The target was a bacterial protein containing an ABM domain. Its site comprised a helical stretch and a neighboring strand, and the binder was a nanobody. All structures and binding effects here were computed, so experiments might show something different.

Target sequence: MSSPVIVIAQLEAKPEFAPQFRAALDPLIAATLQEAGCLRYQLHQDLDNPHGWMLYEVWESDAALTAHQGQPHFTKFVTTAEPWFAGSTIRRYQPLDA

Starting nanobody: QVQLVESGGGLVQAGGSLRLSCAASGRTFGISVMGWFRRAPGKEREFVATIIWDGGRTFYTDSVKGRFTISRDHAKNTVSLQMNSLRPEDTAVYYCAALEQSSGTTDPSRLFYWGQGTRVTVSA

Here is the predicted structure of the unmutated complex.
Amino acid sequence: MSSPVIVIAQLEAKPEFAPQFRAALDPLIAATLQEAGCLRYQLHQDLDNPHGWMLYEVWESDAALTAHQGQPHFTKFVTTAEPWFAGSTIRRYQPLDA
Amino acid sequence: QVQLVESGGGLVQAGGSLRLSCAASGRTFGISVMGWFRRAPGKEREFVATIIWDGGRTFYTDSVKGRFTISRDHAKNTVSLQMNSLRPEDTAVYYCAALEQSSGTTDPSRLFYWGQGTRVTVSA
């Protein structure tokens, strides 16, 4: 049985690499939105940190999220951006019905 | 902790074949993706192939599609890369990689465990 998975990815770049980091997010987002299992993938600017962003993600299942992590566009982003990170927090959530 | 040990590298003539193997040990329960990356002299490390541990779905970089096959053996906790029709451009150090699925805080710069690499040389 599969259920949607929500991901909140809070990302921060080192100040000196923030322009490169922000630019690298564009091809990641464009390719991720073409994945069949990606229901939402939206970038947000941190209003209190100009070098911080948040990705709000909705995946149709845990398997869809795991497949994303095997994709070339994901692995290229992570390996290219590795030296630019100041930090990150990535959490996964299960939708709840009221 | 996960340890990855590659084997199977070597020297081969263009058009030949080579099979790389990577054994995972330690706390392997949470591994969700395994794969291969390579670094050619003077170039950045690049994606070659990945396999999703459950279900076995595979992904390849365009330049190796149809020539390379990634596979897994659950019983041995190994991933293999069968490399056929090798070209001089395939010359690189090949690294095994594993991604552990986790909940809570994760540093994207440290998502993958890496092996030490195995050298593949393809002569003209």
């Amino acid at each position: 049985m599969s259920s949607p998975v929500i991901v909140i990815a809070q990302l921060e770049a080192k100040p000196e690499f923030a322009p490169q980091f922000r630019a690298a997010l564009d091809p990641l987002i464009a390719a991720t939105l073409q994945e069949a299992g990606c229901l939402r993938y939206q970038l947000h600017q941190d209003l209190d940190n100009p070098h911080g962003w948040m990705l709000y993600e909705v995946w149709e299942s845990d398997a869809a999220l795991t497949a994303h992590q095997g994709q070339p566009h994901f692995t290229k982003f992570v390996t290219t951006a590795e030296p630019w990170f100041a930090g990150s927090t990535i959490r996964r959530y299960q939708p709840l019905d009221a | 902790q996960v340890q990855l040990v590659e084997s199977g590298g070597g020297l081969v003539q263009a058009g030949g074949s080579l099979r790389l193997s990577c054994a995972a040990s330690g706390r392997t329960f949470g591994i969700s993706v395994m794969g291969w990356f390579r670094r050619a002299p003077g170039k950045e490390r690049e994606f070659v192939a990945t396999i999703i541990w459950d279900g076995g779905r595979t992904f390849y970089t365009d330049s190796v599609k149809g020539r390379f096959t990634i596979s897994r053996d659950h019983a041995k906790n190994t991933v293999s890369l069968q490399m056929n029709s090798l070209r001089p451009e395939d010359t690189a150090v090949y690294y095994c990689a594993a991604l552990e699925q986790s909940s809570g805080t994760t540093d994207p710069s440290r998502l993958f465990y890496w092996g030490q690499g195995t050298r593949v040389t393809v002569s003209a």

Residues were numbered sequentially along each chain, without an antibody numbering scheme. In the starting model, the nanobody's CDR2 lay against target residues Thr66 to Gln71, and framework aromatics covered target Pro72, Thr75 and Thr79. CDR3 reached from the helices to the target strand spanning Ser88 to Arg92.

The predicted effect on binding of leucine in place of Ser32 and asparagine in place of Thr105 was neutral. Leu32 only grazed target Thr66 and Gln69, as serine had, while Asn105 loosened the contact with target Thr89. The starting design remained the parent sequence.

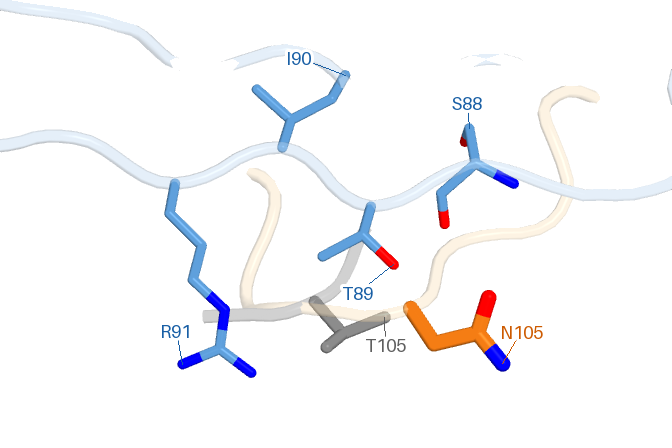
Asparagine in place of Thr105 beside target Ser88 to Arg91, with the old side chain gray, the new one orange and target residues blue. Here and below, any dashes link polar atoms that lie close in one sampled model; the text follows the consensus of the predictions, so the two can differ.

With lysine in place of Ile52, tryptophan in place of Pro108 and glutamine in place of Leu111, the modelled complex seemed more loosely bound. The original side chains had rested on target Thr66 and Ala67, Phe85 and Ser88, and Val78, respectively. No reliable pose emerged to show whether charge, bulk or polarity was responsible.

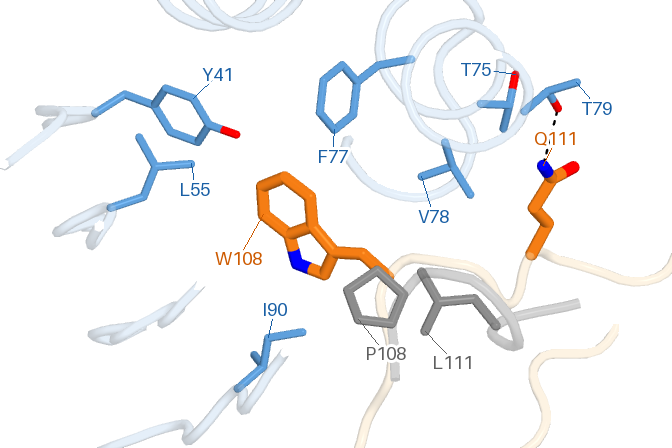
Tryptophan in place of Pro108 and glutamine in place of Leu111, near target Thr75, Val78 and Ile90.

Aspartate in place of Leu99, with isoleucine in place of Leu111, was likely a large setback for predicted binding. Leu99 had sat against target Gln69 and Phe74. The variant could not be placed confidently, but burying a carboxylate beside an aromatic ring would plausibly be costly.

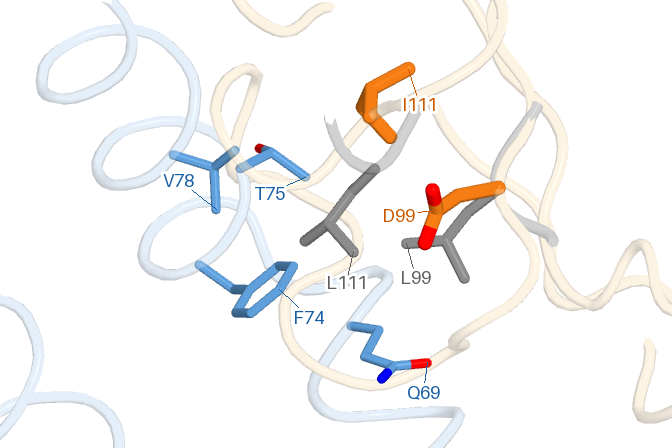
Aspartate in place of Leu99 and isoleucine in place of Leu111, laid onto the earlier pose near target Gln69, Phe74 and Val78.

Our calculations indicated that arginine in place of Gln101 and leucine in place of Pro108 strongly favored complex formation. Arg101 kept glutamine's contact with target Arg92, despite their like charges, and added a salt bridge to target Asp62 and a hydrogen bond to Thr66. Leu108 extended beyond target Phe85 to Phe74 and Ile90, a hydrophobic patch suited to its longer side chain, while its backbone bonded to Ser88. Nearby, binder Thr106 paired its backbone with that of target Ile90. Either mutation could have contributed, and this variant became the parent sequence.

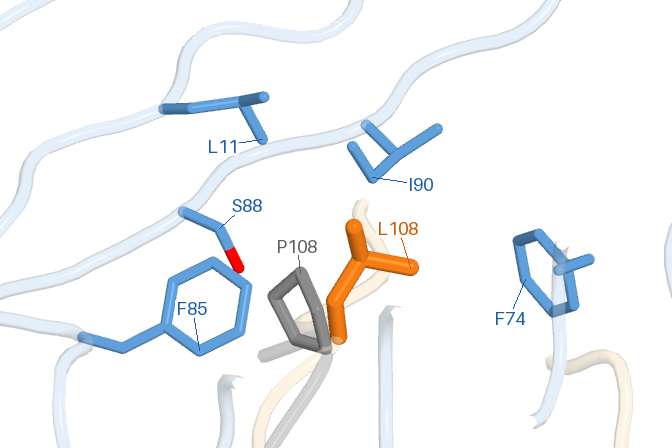
Leucine in place of Pro108, among target Leu11, Phe74, Phe85 and Ile90.

Upon introduction of tyrosine in place of Ser32 and valine in place of Leu111, the complex was predicted to form far less readily. Tyr32 gained packing on target Thr66 and Gln69 and hydrogen-bonded to the latter. However, the shorter Val111 no longer reached target Phe74, and binder Arg101 lost its salt bridge. The new contacts apparently could not offset the disruption.

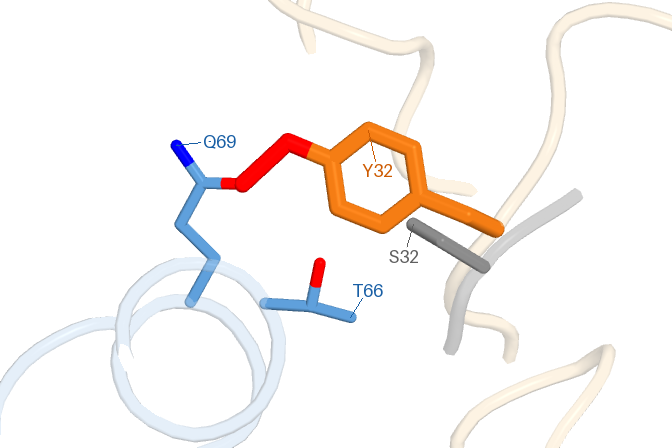
Tyrosine in place of Ser32, beside target Thr66 and Gln69.

With threonine in place of Asp107 and glutamine in place of Phe112, predicted binding went down. Thr107 gave up aspartate's hydrogen bond to target Ser88. Gln112 still touched target Val78 but left Thr75, suggesting that it covered the helix less well than the aromatic ring had.

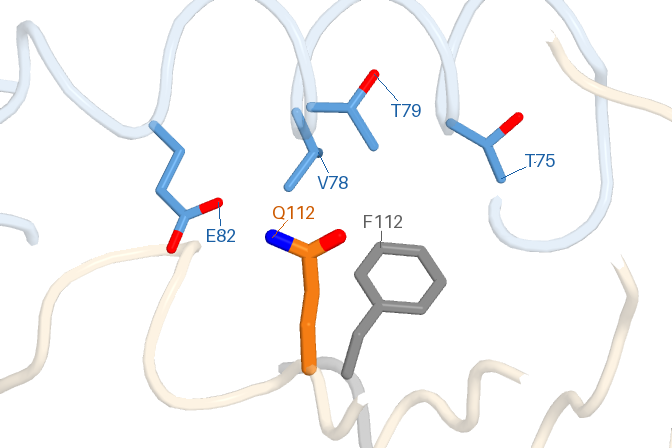
Glutamine in place of Phe112, near target Thr75, Val78 and Thr79.

The computed effect of proline in place of Leu108 and isoleucine in place of Ser109 was negative. Position 109 shifted from target Phe85 to Glu82. The restored proline withdrew from the hydrophobic patch, and the backbone pairing with target Ile90 disappeared, consistent with leucine helping to hold CDR3 against the strand.

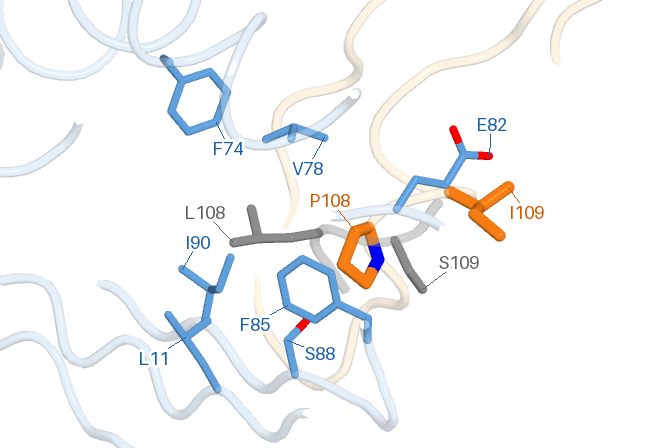
Proline in place of Leu108 and isoleucine in place of Ser109, near target Phe74, Glu82, Phe85 and Ile90.

With threonine in place of Ile52, isoleucine in place of Ser102 and asparagine in place of Asp107, the modelled complex seemed more tightly bound. Serine had only brushed target Arg92, whereas Ile102 bonded to it through the backbone and settled against target Gln69 and Ile90. Thr52 lost contact with target Ala67, Asn107 lost the bond to Ser88, and the Arg101 salt bridge to the target broke. The added nonpolar packing may have outweighed these losses. All three mutations were carried forward.

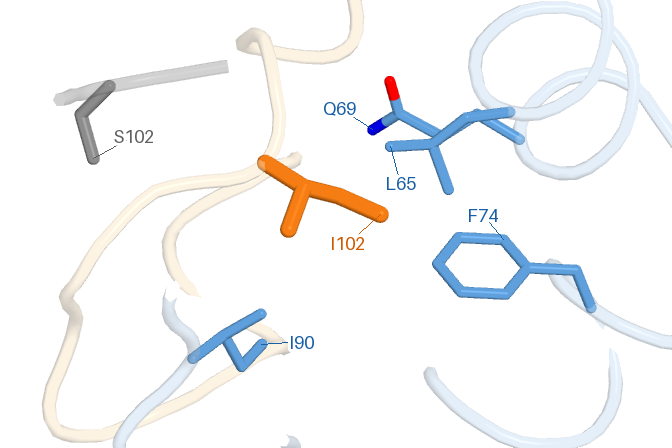
Isoleucine in place of Ser102, with the old binder laid onto the new pose, near target Leu65, Gln69, Phe74 and Ile90.

Tyrosine in place of Val33, with serine in place of Leu99, was predicted to be a severe setback. Val33 had fitted against target Gln69 and Gly70, and Leu99 against Gln69 and Phe74. Crowding by tyrosine and lost hydrophobic cover were both plausible, but the pose was too uncertain to tell.

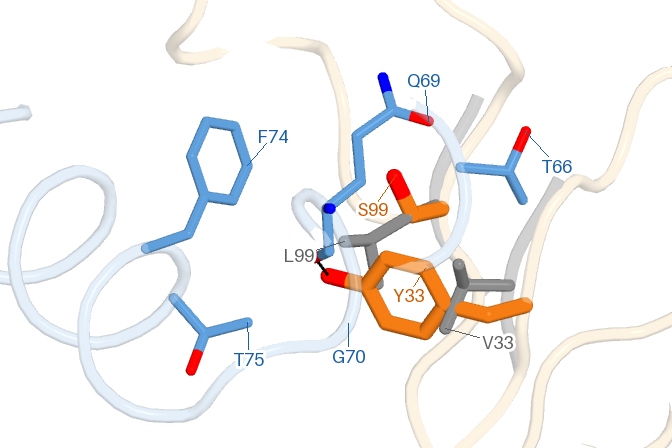
Tyrosine in place of Val33 and serine in place of Leu99, near target Gln69, Gly70 and Phe74.

Our calculations indicated that serine in place of both Ile102 and Leu108 strongly disfavored complex formation. The parent's side chains had shared target Ile90 while also covering Gln69 and Phe85, respectively. The serines merely skimmed the strand, probably being too small and polar for this surface.

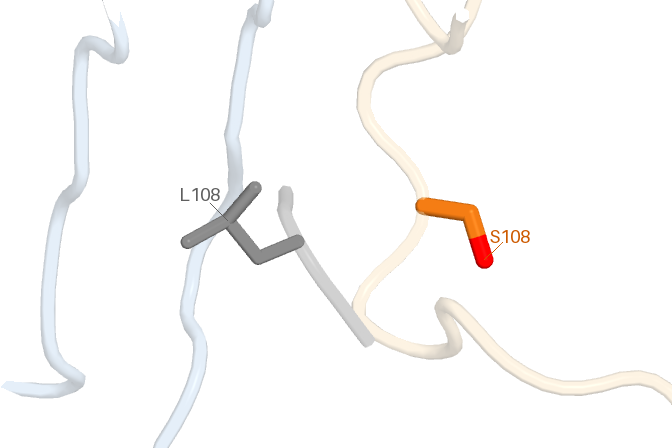
Serine in place of Leu108, with the old binder laid onto the new pose.

Upon introduction of histidine in place of Asn107 and threonine in place of Leu111, the complex was expected to form about as readily. His107 gained a hydrogen bond to the backbone of target Ser88. Thr111 let go of target Phe74, but binder Leu108 picked up that contact, perhaps compensating. The parent sequence was kept.

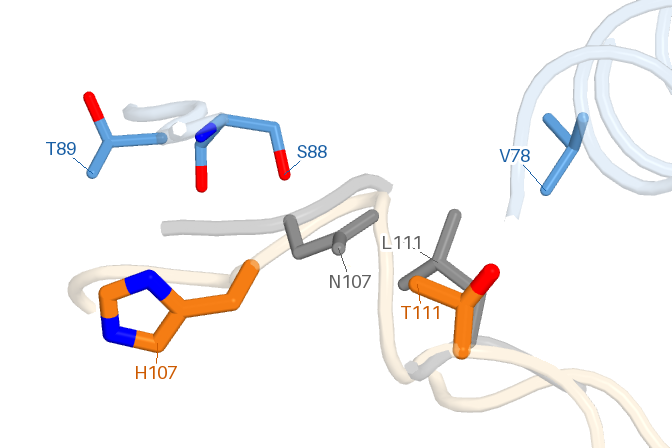
Histidine in place of Asn107 and threonine in place of Leu111, with the old binder laid onto the new pose, near target Val78, Ser88 and Thr89.

With proline in place of Leu99, serine in place of Thr105 and aspartate in place of Leu111, predicted binding fell sharply. Both leucines had contacted target Phe74, while Thr105 had only lightly touched the strand. No dependable pose was obtained, though proline might have distorted the loop and aspartate might have brought charge to a nonpolar surface.

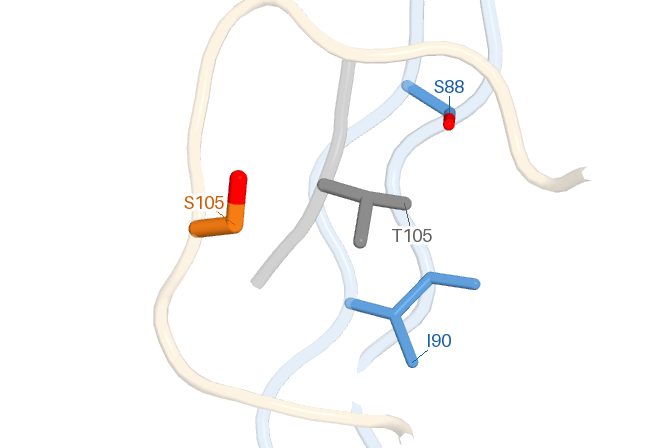
Serine in place of Thr105, beside target Ser88 and Ile90.

The predicted effect of serine in place of Phe29 and glycine in place of Ser32 was positive. Direct contacts did not explain it: position 29 had no stable target contact before or after, and Gly32 lost a hydrogen bond to target Gln69. The benefit may have been indirect, since binder Ile102 gained packing on target Leu65 and a backbone bond to Gln69, and binder Thr52 reached target Ala67. This variant became the parent sequence.

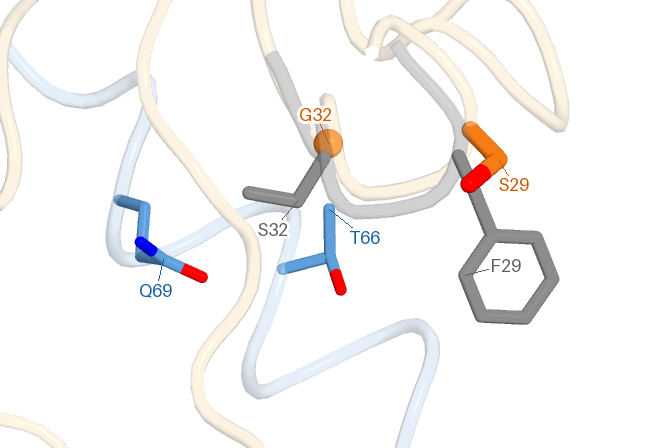
Serine in place of Phe29 and glycine in place of Ser32, with target Thr66 and Gln69.

With valine in place of Thr50 and glutamate in place of Arg57, the modelled complex seemed much more loosely bound. Valine still lay against target Gly70 but lacked the hydroxyl that had bonded to its backbone. Position 57 hardly touched target Ala67 in either form. The missing bond was the simpler explanation, although the charge reversal could not be excluded.

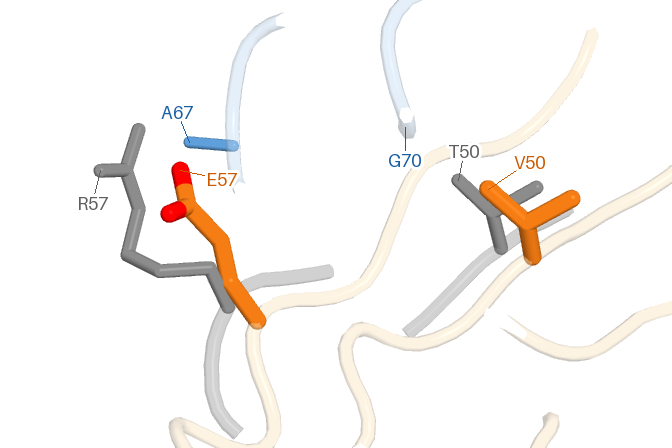
Valine in place of Thr50 and glutamate in place of Arg57, near target Ala67 and Gly70.

Threonine in place of Ile102, with serine in place of Leu108, was likely a major setback for computed binding. Thr102 kept contact with target Ile90 and Arg92 and hydrogen-bonded to Gln69, but no longer reached Leu65. Ser108 surrendered the packing on target Phe85 and Ile90. Polar groups again appeared to be poor substitutes for hydrophobic bulk.

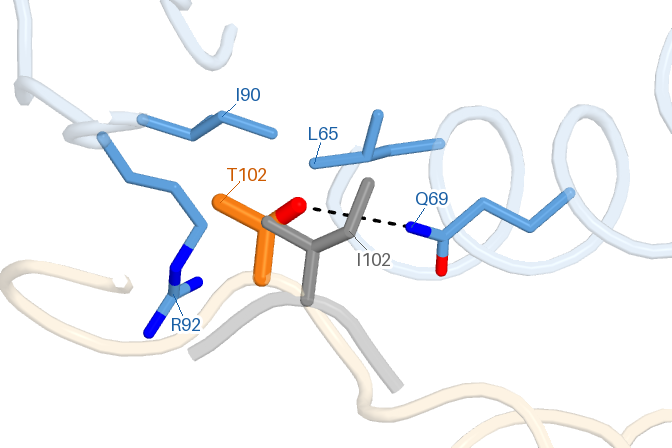
Threonine in place of Ile102, among target Leu65, Gln69, Ile90 and Arg92.

Our calculations indicated that aspartate in place of Glu100 and leucine in place of Ser109 were neutral toward complex formation. Position 100 bonded to target Gln69 through its backbone, which the mutation preserved. Leu109 made fuller contact with target Glu82 and Phe85 without evident benefit, and neither mutation was retained.

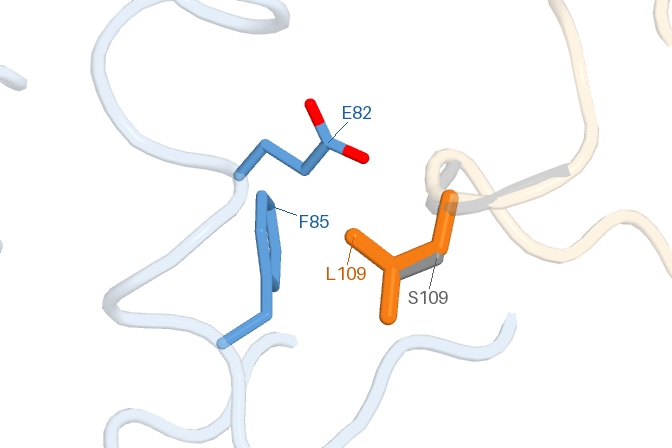
Leucine in place of Ser109, beside target Glu82 and Phe85.

The best design overall differed from the start in carrying Ser29, Gly32, Thr52, Arg101, Ile102, Asn107 and Leu108. It was predicted to bind far better, with a confidently modelled interface.

Final nanobody: QVQLVESGGGLVQAGGSLRLSCAASGRTSGIGVMGWFRRAPGKEREFVATITWDGGRTFYTDSVKGRFTISRDHAKNTVSLQMNSLRPEDTAVYYCAALERISGTTNLSRLFYWGQGTRVTVSA

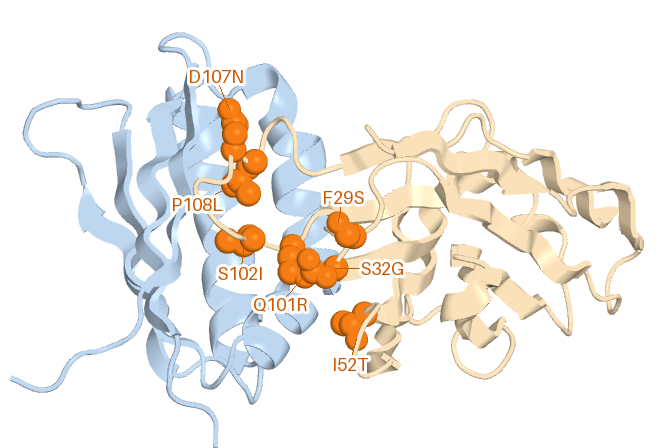
The whole final complex, with the target pale blue, the binder pale orange and side chains that differ from the start as orange spheres.

Overall, the predictions favored a CDR3 with large aliphatic side chains: Leu99 against target Gln69 and Phe74, Ile102 against Leu65 and Ile90, and Leu108 against Phe85 and Ile90. Backbone hydrogen bonds to target Gln69, Ser88, Ile90 and Arg92 accompanied that packing. They also favored keeping the hydroxyl of binder Thr50 at target Gly70, and the ring of binder Phe112 over target Thr75 and Val78. Binder positions 100, 105, 107 and 109 tolerated some substitutions, while the response at 111 depended on context. Changes to avoid included polar residues or proline at 99 and 108, small polar residues at 102, and tyrosine at 32 or 33. Because mutations always came in groups, each of these preferences remained an inference.